The binder covered a surface of a DUF1400 domain-containing protein from Synechococcus that was built from strands, short loops and flanking helices. Hydrophobic side chains lay across much of it, with arginines and a lysine around them. The starting binder, 78 residues long, laid two helices against this surface.

Target sequence: MPSARHLGLLLSGLLVWTNPAARAAERVVLVVGPFNRSVEVQELRTFSEGAEPQGLIKTALNLANVQHEQARSALNKRVDIPFTLLGRLLYTDVGEAFLGRMAKIFYPRNAPEAGVPALRSGVILSVAQNTGRRLNSVDFLESYPNKEIVVDVPRLIYLLNRLTSIQEVGDFFREPF

Starting binder: MSKEEKIDELMVKFVLDLIKKLEENKEEIEKEVEKKFEKYLKEYGKKSSIYEKIDKFDEIYSGVMNPVMKKVLKNYLN

Co-folded model of the target and the binder:
């Protein structure tokens, strides 16, 4: 028979999954130094579907000299989430460490200390809502359980610089933390 | 240009400048981070968990990167 502790964990998971007050992310809040600017997730979705970029998206692409179709293609890139990776992210010490590191970059605006559980819930929900576990960035955002997800831009830049080489990307996913 | 568009433009320019400055100083940053992390590992490596090591590495990197970010930011405060 499951212990009270196991039943409590199962009930907590069900409450997260069935909470009707939990909403998909509506805004991505970019934070860098004194700047705190947001992009609507719906704008990202419509841009991914072919709309012309607007607002902060347009400004960023134009100033960075990034072609609109190149950015759209990157936003639409789907990643297949293997069952073994999903199990490692959700139920191992290595997965918790990875989520902890990601939560320093991506966290709920209204509850920064809840970054790990928010990311975990977002992964579970996005896989459940996308047959075959194929996800793009917008799919994840639309499954993130909080209205506003913060992005710590300097920490994101650091992460991306570490992962720009094929070797570093491979090492990141093959090696323990 | 609207007030919000001007703020967005400033933020994007700051981010692009920050990316450029970090790339220009990549070797210096990596050496400083490695030096500080090696010092931590020498003193605490046997006592600390993998989680504590990861947190410390990120703390050290942030501490090394913050002065670079502040230097870039001065171009936007004057």
């Amino acid at each position: 028979m499951p212990s009270a502790r196991h039943l409590g964990l199962l009930l907590s998971g069900l409450l997260v999954w069935t909470n009707p007050a939990a909403r998909a992310a509506e805004r991505v809040v970019l934070v860098v130094g004194p700047f705190n600017r947001s992009v609507e997730v719906q704008e990202l979705r419509t841009f991914s579907e072919g709309a012309e970029p607007q607002g902060l998206i347009k400004t960023a692409l134009n100033l960075a000299n990034v072609q609109h179709e190149q950015a759209r293609s990157a936003l639409n890139k789907r990643v297949d989430i293997p069952f073994t990776l999903l199990g490692r992210l959700l139920y191992t010490d290595v997965g918790e460490a990875f989520l902890g590191r990601m939560a320093k970059i991506f966290y709920p605006r209204n509850a920064p200390e809840a970054g790990v559980p928010a990311l975990r819930s977002g992964v579970i929900l996005s896989v459940a809502q996308n047959t075959g576990r194929r996800l793009n960035s917008v799919d994840f955002l639309e499954s993130y359980p909080n209205k506003e997800i913060v992005v710590d831009v300097p920490r994101l830049i650091y992460l991306l610089n570490r992962l720009t080489s094929i070797q570093e990307v491979g090492d990141f996913f093959r090696e323990p933390f | 240009m609207s007030k919000e568009e001007k703020i967005d433009e400033l933020m994007v320019k700051f981010v692009l400048d920050l990316i450029k400055k970090l790339e220009e100083n990549k070797e210096e940053i990596e050496k400083e981070v490695e030096k500080k992390f090696e010092k931590y590992l020498k003193e605490y490596g046997k006592k600390s968990s993998i989680y504590e090591k990861i947190d410390k590495f990120d703390e050290i990197y942030s501490g090394v990167m913050n002065p670079v970010m502040k230097k870039v930011l001065k171009n936007y405060l004057n």

All structures and effects on binding described here were computed, and are plausible estimates rather than measurements. Each design was made by mutating the incumbent, the best binder so far, and was compared with it.

## Design 1: positions 16 and 51

Leu16Phe with Tyr51Phe was predicted to be deleterious. On helix 1, Phe16 met target Leu63 and Ala64, as leucine had. On helix 2, Phe51 kept target Ala97 and added Glu96. These similar contacts did not explain the loss.

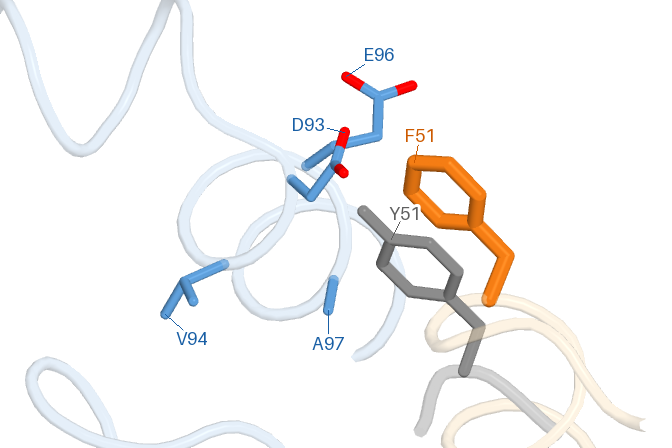
Tyr51Phe near target Asp93, Val94, Glu96 and Ala97, with the old side chain gray, the new one orange and target residues blue. The close-ups each come from a single predicted structure, whose polar contacts are dashed; the description keeps to bonds found in a majority of the models.

## Design 2: positions 14, 18 and 61

With Phe14Val, Leu18Lys and Tyr61Phe, predicted affinity decreased sharply, and the binder could not be placed reliably. Phe14 had rested on target Val32 and Phe35, Leu18 had grazed Ile157, and Tyr61 had leaned on Tyr158. Shrinking one hydrophobic side chain and charging another plausibly weakened the packing.

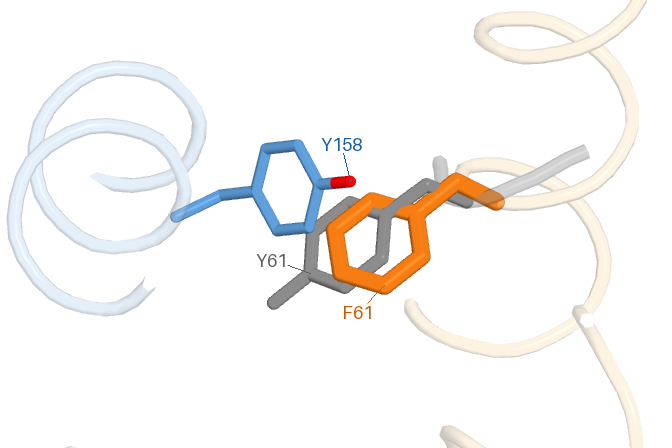
Tyr61Phe beside target Tyr158, with the variant laid onto the earlier design's pose.

## Design 3: positions 23, 59 and 66

Glu23Gln, Glu59Asp and Asn66Asp were together predicted to be beneficial, giving a new incumbent. None of the original residues had held a steady contact. Now Gln23 hydrogen-bonded to target Asn161, Asp66 hydrogen-bonded to Tyr158, and Asp59 brushed Lys104. The polar pairings may have outweighed the lost contact between binder Met11 and target Leu30.

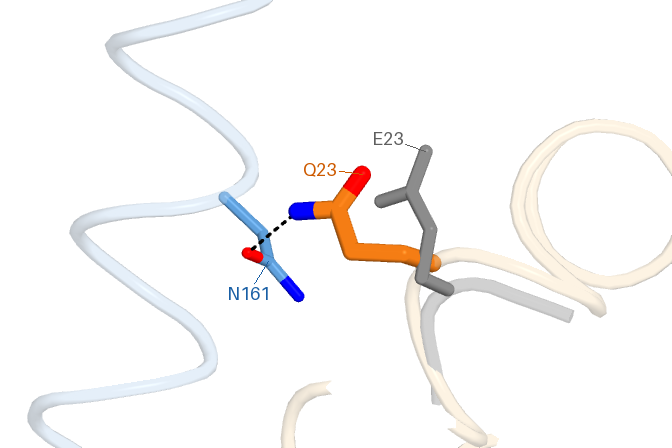
Glu23Gln beside target Asn161.

## Design 4: position 73

Leu73Arg decreased predicted affinity. Leucine, late in helix 2, had packed against target Pro34, whereas arginine only skimmed Gly33 and Pro34. A flexible, charged side chain was probably a poorer cover for the nonpolar proline ring.

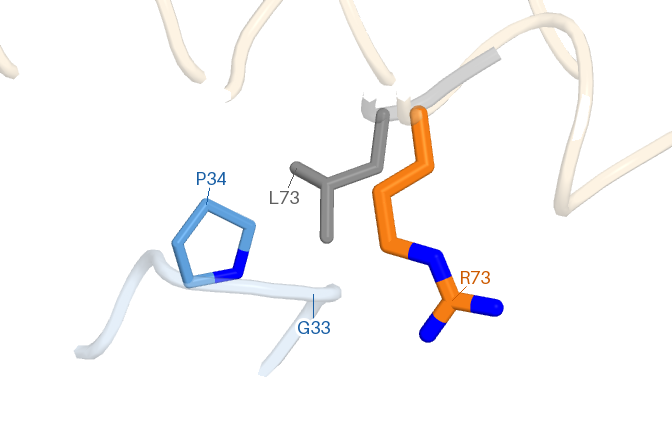
Leu73Arg near target Gly33 and Pro34.

## Design 5: positions 10, 14 and 65

The combination of Leu10Glu, Phe14Ile and Met65Phe was predicted to be strongly deleterious. Position 10 lost target Phe35, and position 14 kept Phe35 but lost Val32. Phe65 barely reached target Pro154, whereas methionine had lain against Tyr158. Thinner coverage of the hydrophobic strands was a likely cause, although the mutations were not separated.

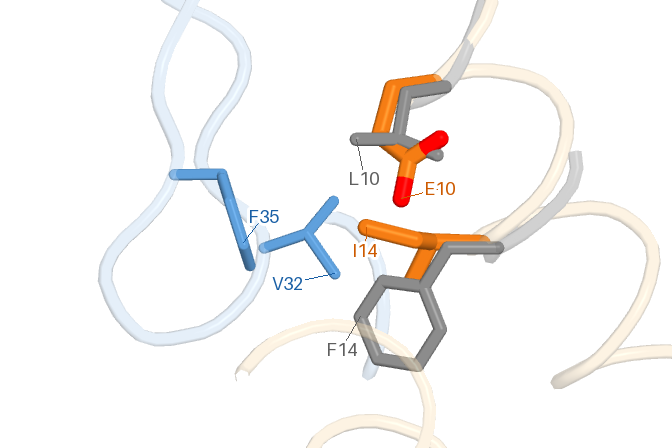
Phe14Ile and Leu10Glu near target Val32 and Phe35.

## Design 6: positions 62 and 65

Predicted affinity fell with Ser62Thr and Met65Phe. Both original residues had packed against target Tyr158, and both replacements left it, Thr62 grazing Arg155 and Phe65 settling on Pro154. This face of helix 2 may have had little room for extra bulk.

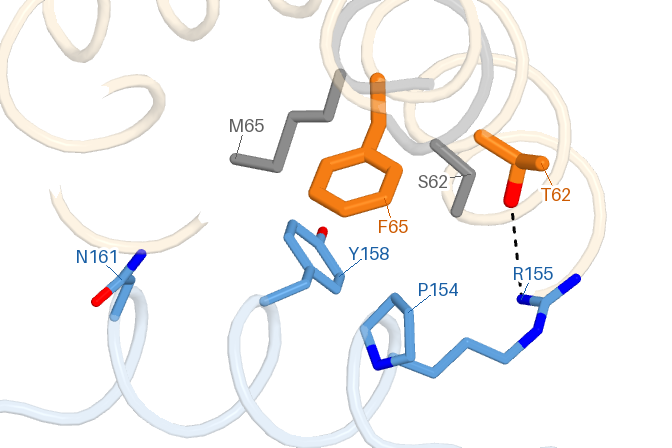
Met65Phe and Ser62Thr near target Pro154, Arg155, Tyr158 and Asn161.

## Design 7: position 51

Tyr51Asp was predicted to be neutral, so the incumbent stayed. Tyrosine had covered target Asp93, Val94 and Ala97, while aspartate made only glancing contact with Val94, Ala97 and Arg101. The ring therefore appeared dispensable.

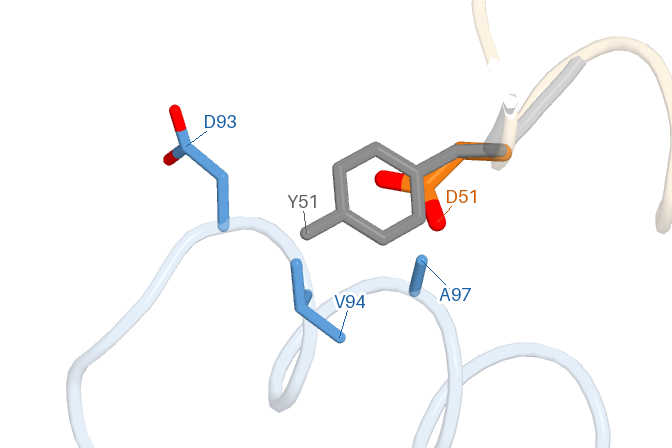
Tyr51Asp near target Asp93, Val94 and Ala97, with the old binder laid onto the new pose.

## Design 8: positions 51, 58 and 59

Tyr51Val, Asp58Ser and Asp59Ile together lowered predicted affinity. Val51 retained target Asp93 and Ala97, but Ile59 lost the light contact with Lys104. Ser58 still touched target Arg101, yet could not replace the aspartate's salt bridges to Arg101 and Arg162. Since position 51 had tolerated a drastic change, removing negative charge from this basic region was the likelier cause.

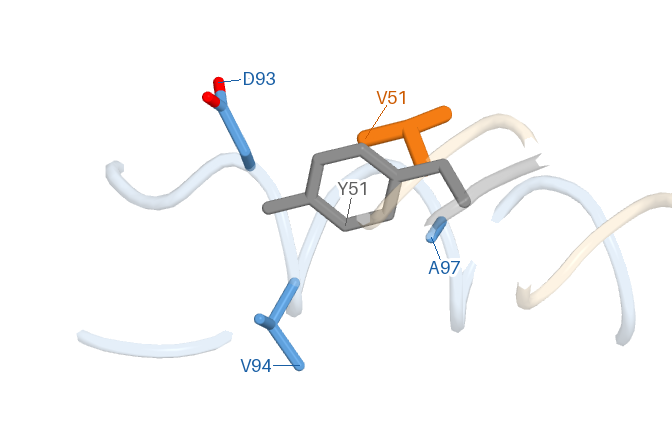
Tyr51Val near target Asp93, Val94 and Ala97.

## Design 9: positions 8, 10 and 22

Asp8Ser, Leu10Val and Leu22Glu produced a large decrease in predicted affinity and left the binding orientation uncertain. Asp8 had formed a salt bridge with target Arg37 and touched Leu56, Leu10 had contacted Phe35, and Leu22 had contacted Tyr158. Helix 1 may thus have been loosened at both ends.

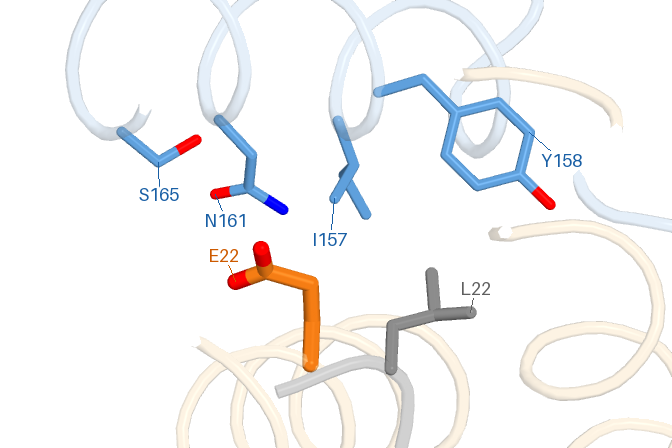
Leu22Glu near target Ile157, Tyr158, Asn161 and Ser165.

## Design 10: positions 12, 22 and 66

Val12Gln, Leu22Phe and Asp66Glu were predicted to be severely deleterious, and no dependable complex emerged. Val12 had sat against target Ala60 and Leu63, while Leu22 and Asp66 had both engaged Tyr158. Every replacement was larger, and glutamine brought polarity to a hydrophobic patch, so crowding or poor burial may have contributed.

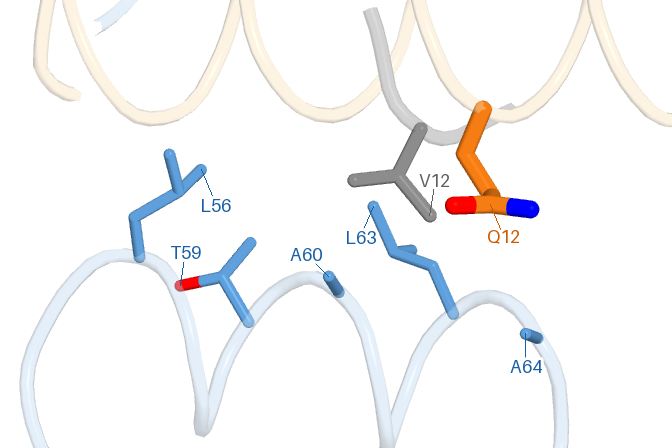
Val12Gln near target Leu56, Thr59, Ala60, Leu63 and Ala64.

## Design 11: positions 59 and 66

For Asp59Glu with Asp66Trp, predicted affinity decreased. Neither new residue held a steady contact, so the touch on target Lys104 and the hydrogen bond to Tyr158 disappeared. Binder Asp58 also lost its salt bridge to target Arg101. These combined losses may have outweighed a new bridge from binder Glu4 to target Arg37.

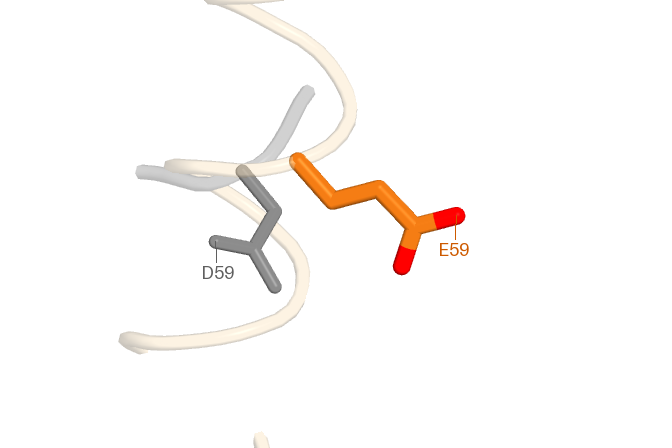
Asp59Glu, with the old binder laid onto the new pose and no target residue close enough to be drawn.

## Design 12: position 62

Ser62Ala increased predicted affinity and became the incumbent. Serine had packed against target Tyr158, whereas alanine only brushed Arg155. Elsewhere, binder Glu4 gained a salt bridge to target Arg37, Met11 regained Leu30, and Val12 reached Thr59. Alanine is small and favors helices, so it may have let the whole binder seat better.

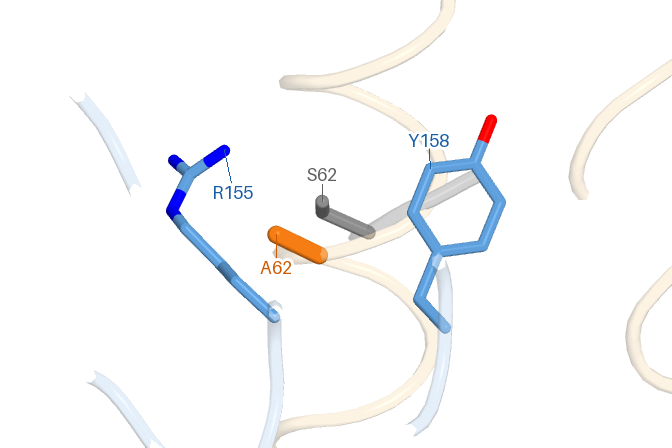
Ser62Ala near target Arg155 and Tyr158.

## Design 13: position 69

Met69Lys was predicted to be deleterious. The side chain moved from target Gly33 to Pro154, and salt bridges from binder Glu4 to target Arg37 and from binder Asp59 to target Arg155 were lost. A positive charge probably suited this largely nonpolar spot less well than methionine.

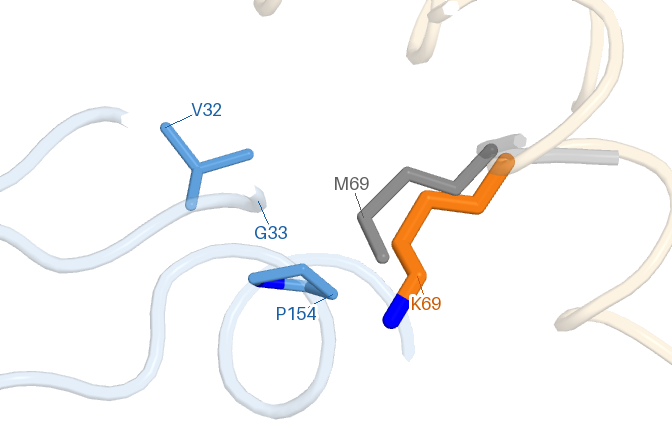
Met69Lys near target Val32, Gly33 and Pro154.

## Design 14: positions 11 and 65

Predicted affinity increased with Met11Phe and Met65Ala, and this design replaced the incumbent. Phe11 kept target Leu30, Val32, Phe35 and Arg37, exchanging Leu56 for Asn36. Ala65 preserved the contact with target Tyr158. Binder Asp8 gained a hydrogen bond to the backbone of target Leu56, although binder Leu10 left target Phe35. A broad ring on the strands, a smaller residue beside Tyr158, or both could have helped.

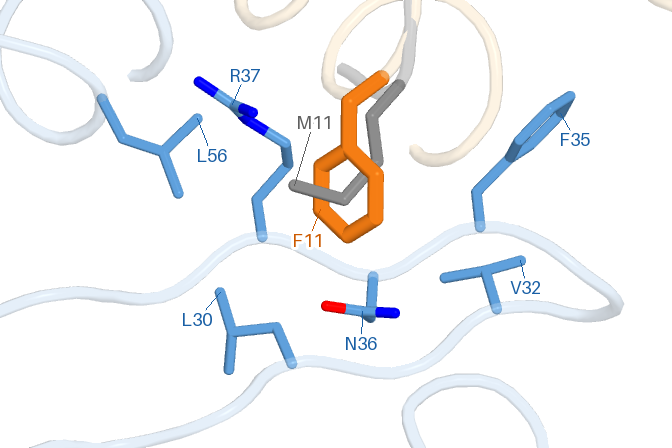
Met11Phe among target Leu30, Val32, Phe35, Asn36, Arg37 and Leu56.

## Design 15: positions 11, 50 and 66

Phe11Met, Ile50Glu and Asp66Lys were together predicted to be neutral and were not retained. Met11 gave up target Leu30 and Asn36 but recovered Leu56. Position 50 remained without a steady partner, and Lys66 lost the hydrogen bond to target Tyr158. Unless the effects offset one another, neither Phe11 nor that bond was essential.

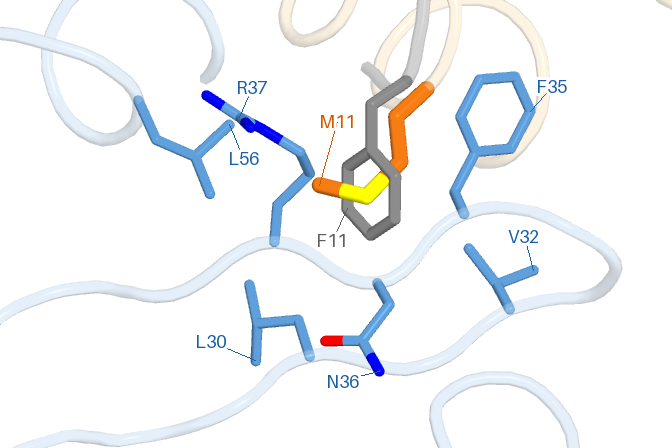
Phe11Met among target Leu30, Val32, Phe35, Asn36, Arg37 and Leu56.

## Design 16: position 7

Ile7Glu left predicted affinity about unchanged, and the incumbent stood. Packing against target Arg37 gave way to a salt bridge. Binder Glu4 and Asp8 already paired with that arginine, so another acid may have offered little.

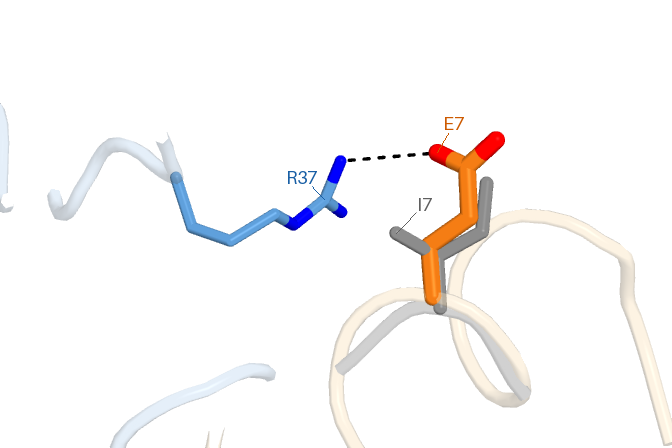
Ile7Glu beside target Arg37.

## What the predictions favored

Design 14 was the best overall, with a confidently modelled interface and a large increase in predicted affinity over the start. It carried Met11Phe, Glu23Gln, Glu59Asp, Ser62Ala, Met65Ala and Asn66Asp.

Final binder: MSKEEKIDELFVKFVLDLIKKLQENKEEIEKEVEKKFEKYLKEYGKKSSIYEKIDKFDDIYAGVADPVMKKVLKNYLN

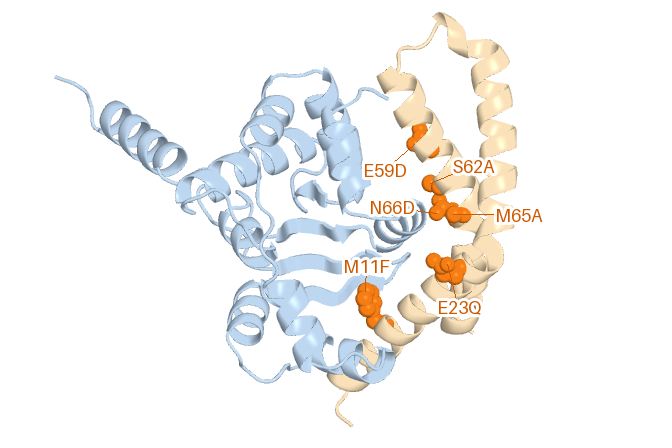
The final complex, with the target pale blue, the binder pale orange and the side chains that differ from the start as orange spheres.

The predictions favored a hydrophobic face on helix 1. Phe or Met at position 11, together with Phe14, covered target Val32 and Phe35. Val12 and Leu16 met target Leu63, and Leu18, Ile19 and Leu22 met Ile157. Around this core, acids complemented the target's positive charges: Glu4 and Asp8 at Arg37, Asp58 at Arg101 and Arg162, and Asp55 and Asp59 at Lys104. Beside target Tyr158, alanines at binder positions 62 and 65 fared best. Binder Gln23 and Asp66 supplied hydrogen bonds of uncertain individual value, while positions 7 and 51 tolerated acidic replacements.

The predictions argued against positive charge at positions 69 and 73. With less certainty, because these mutations came in groups, they also disfavored smaller or polar residues on the hydrophobic face of helix 1, extra bulk at positions 16, 22, 62 and 65, and loss of the acids at positions 8, 58 and 59.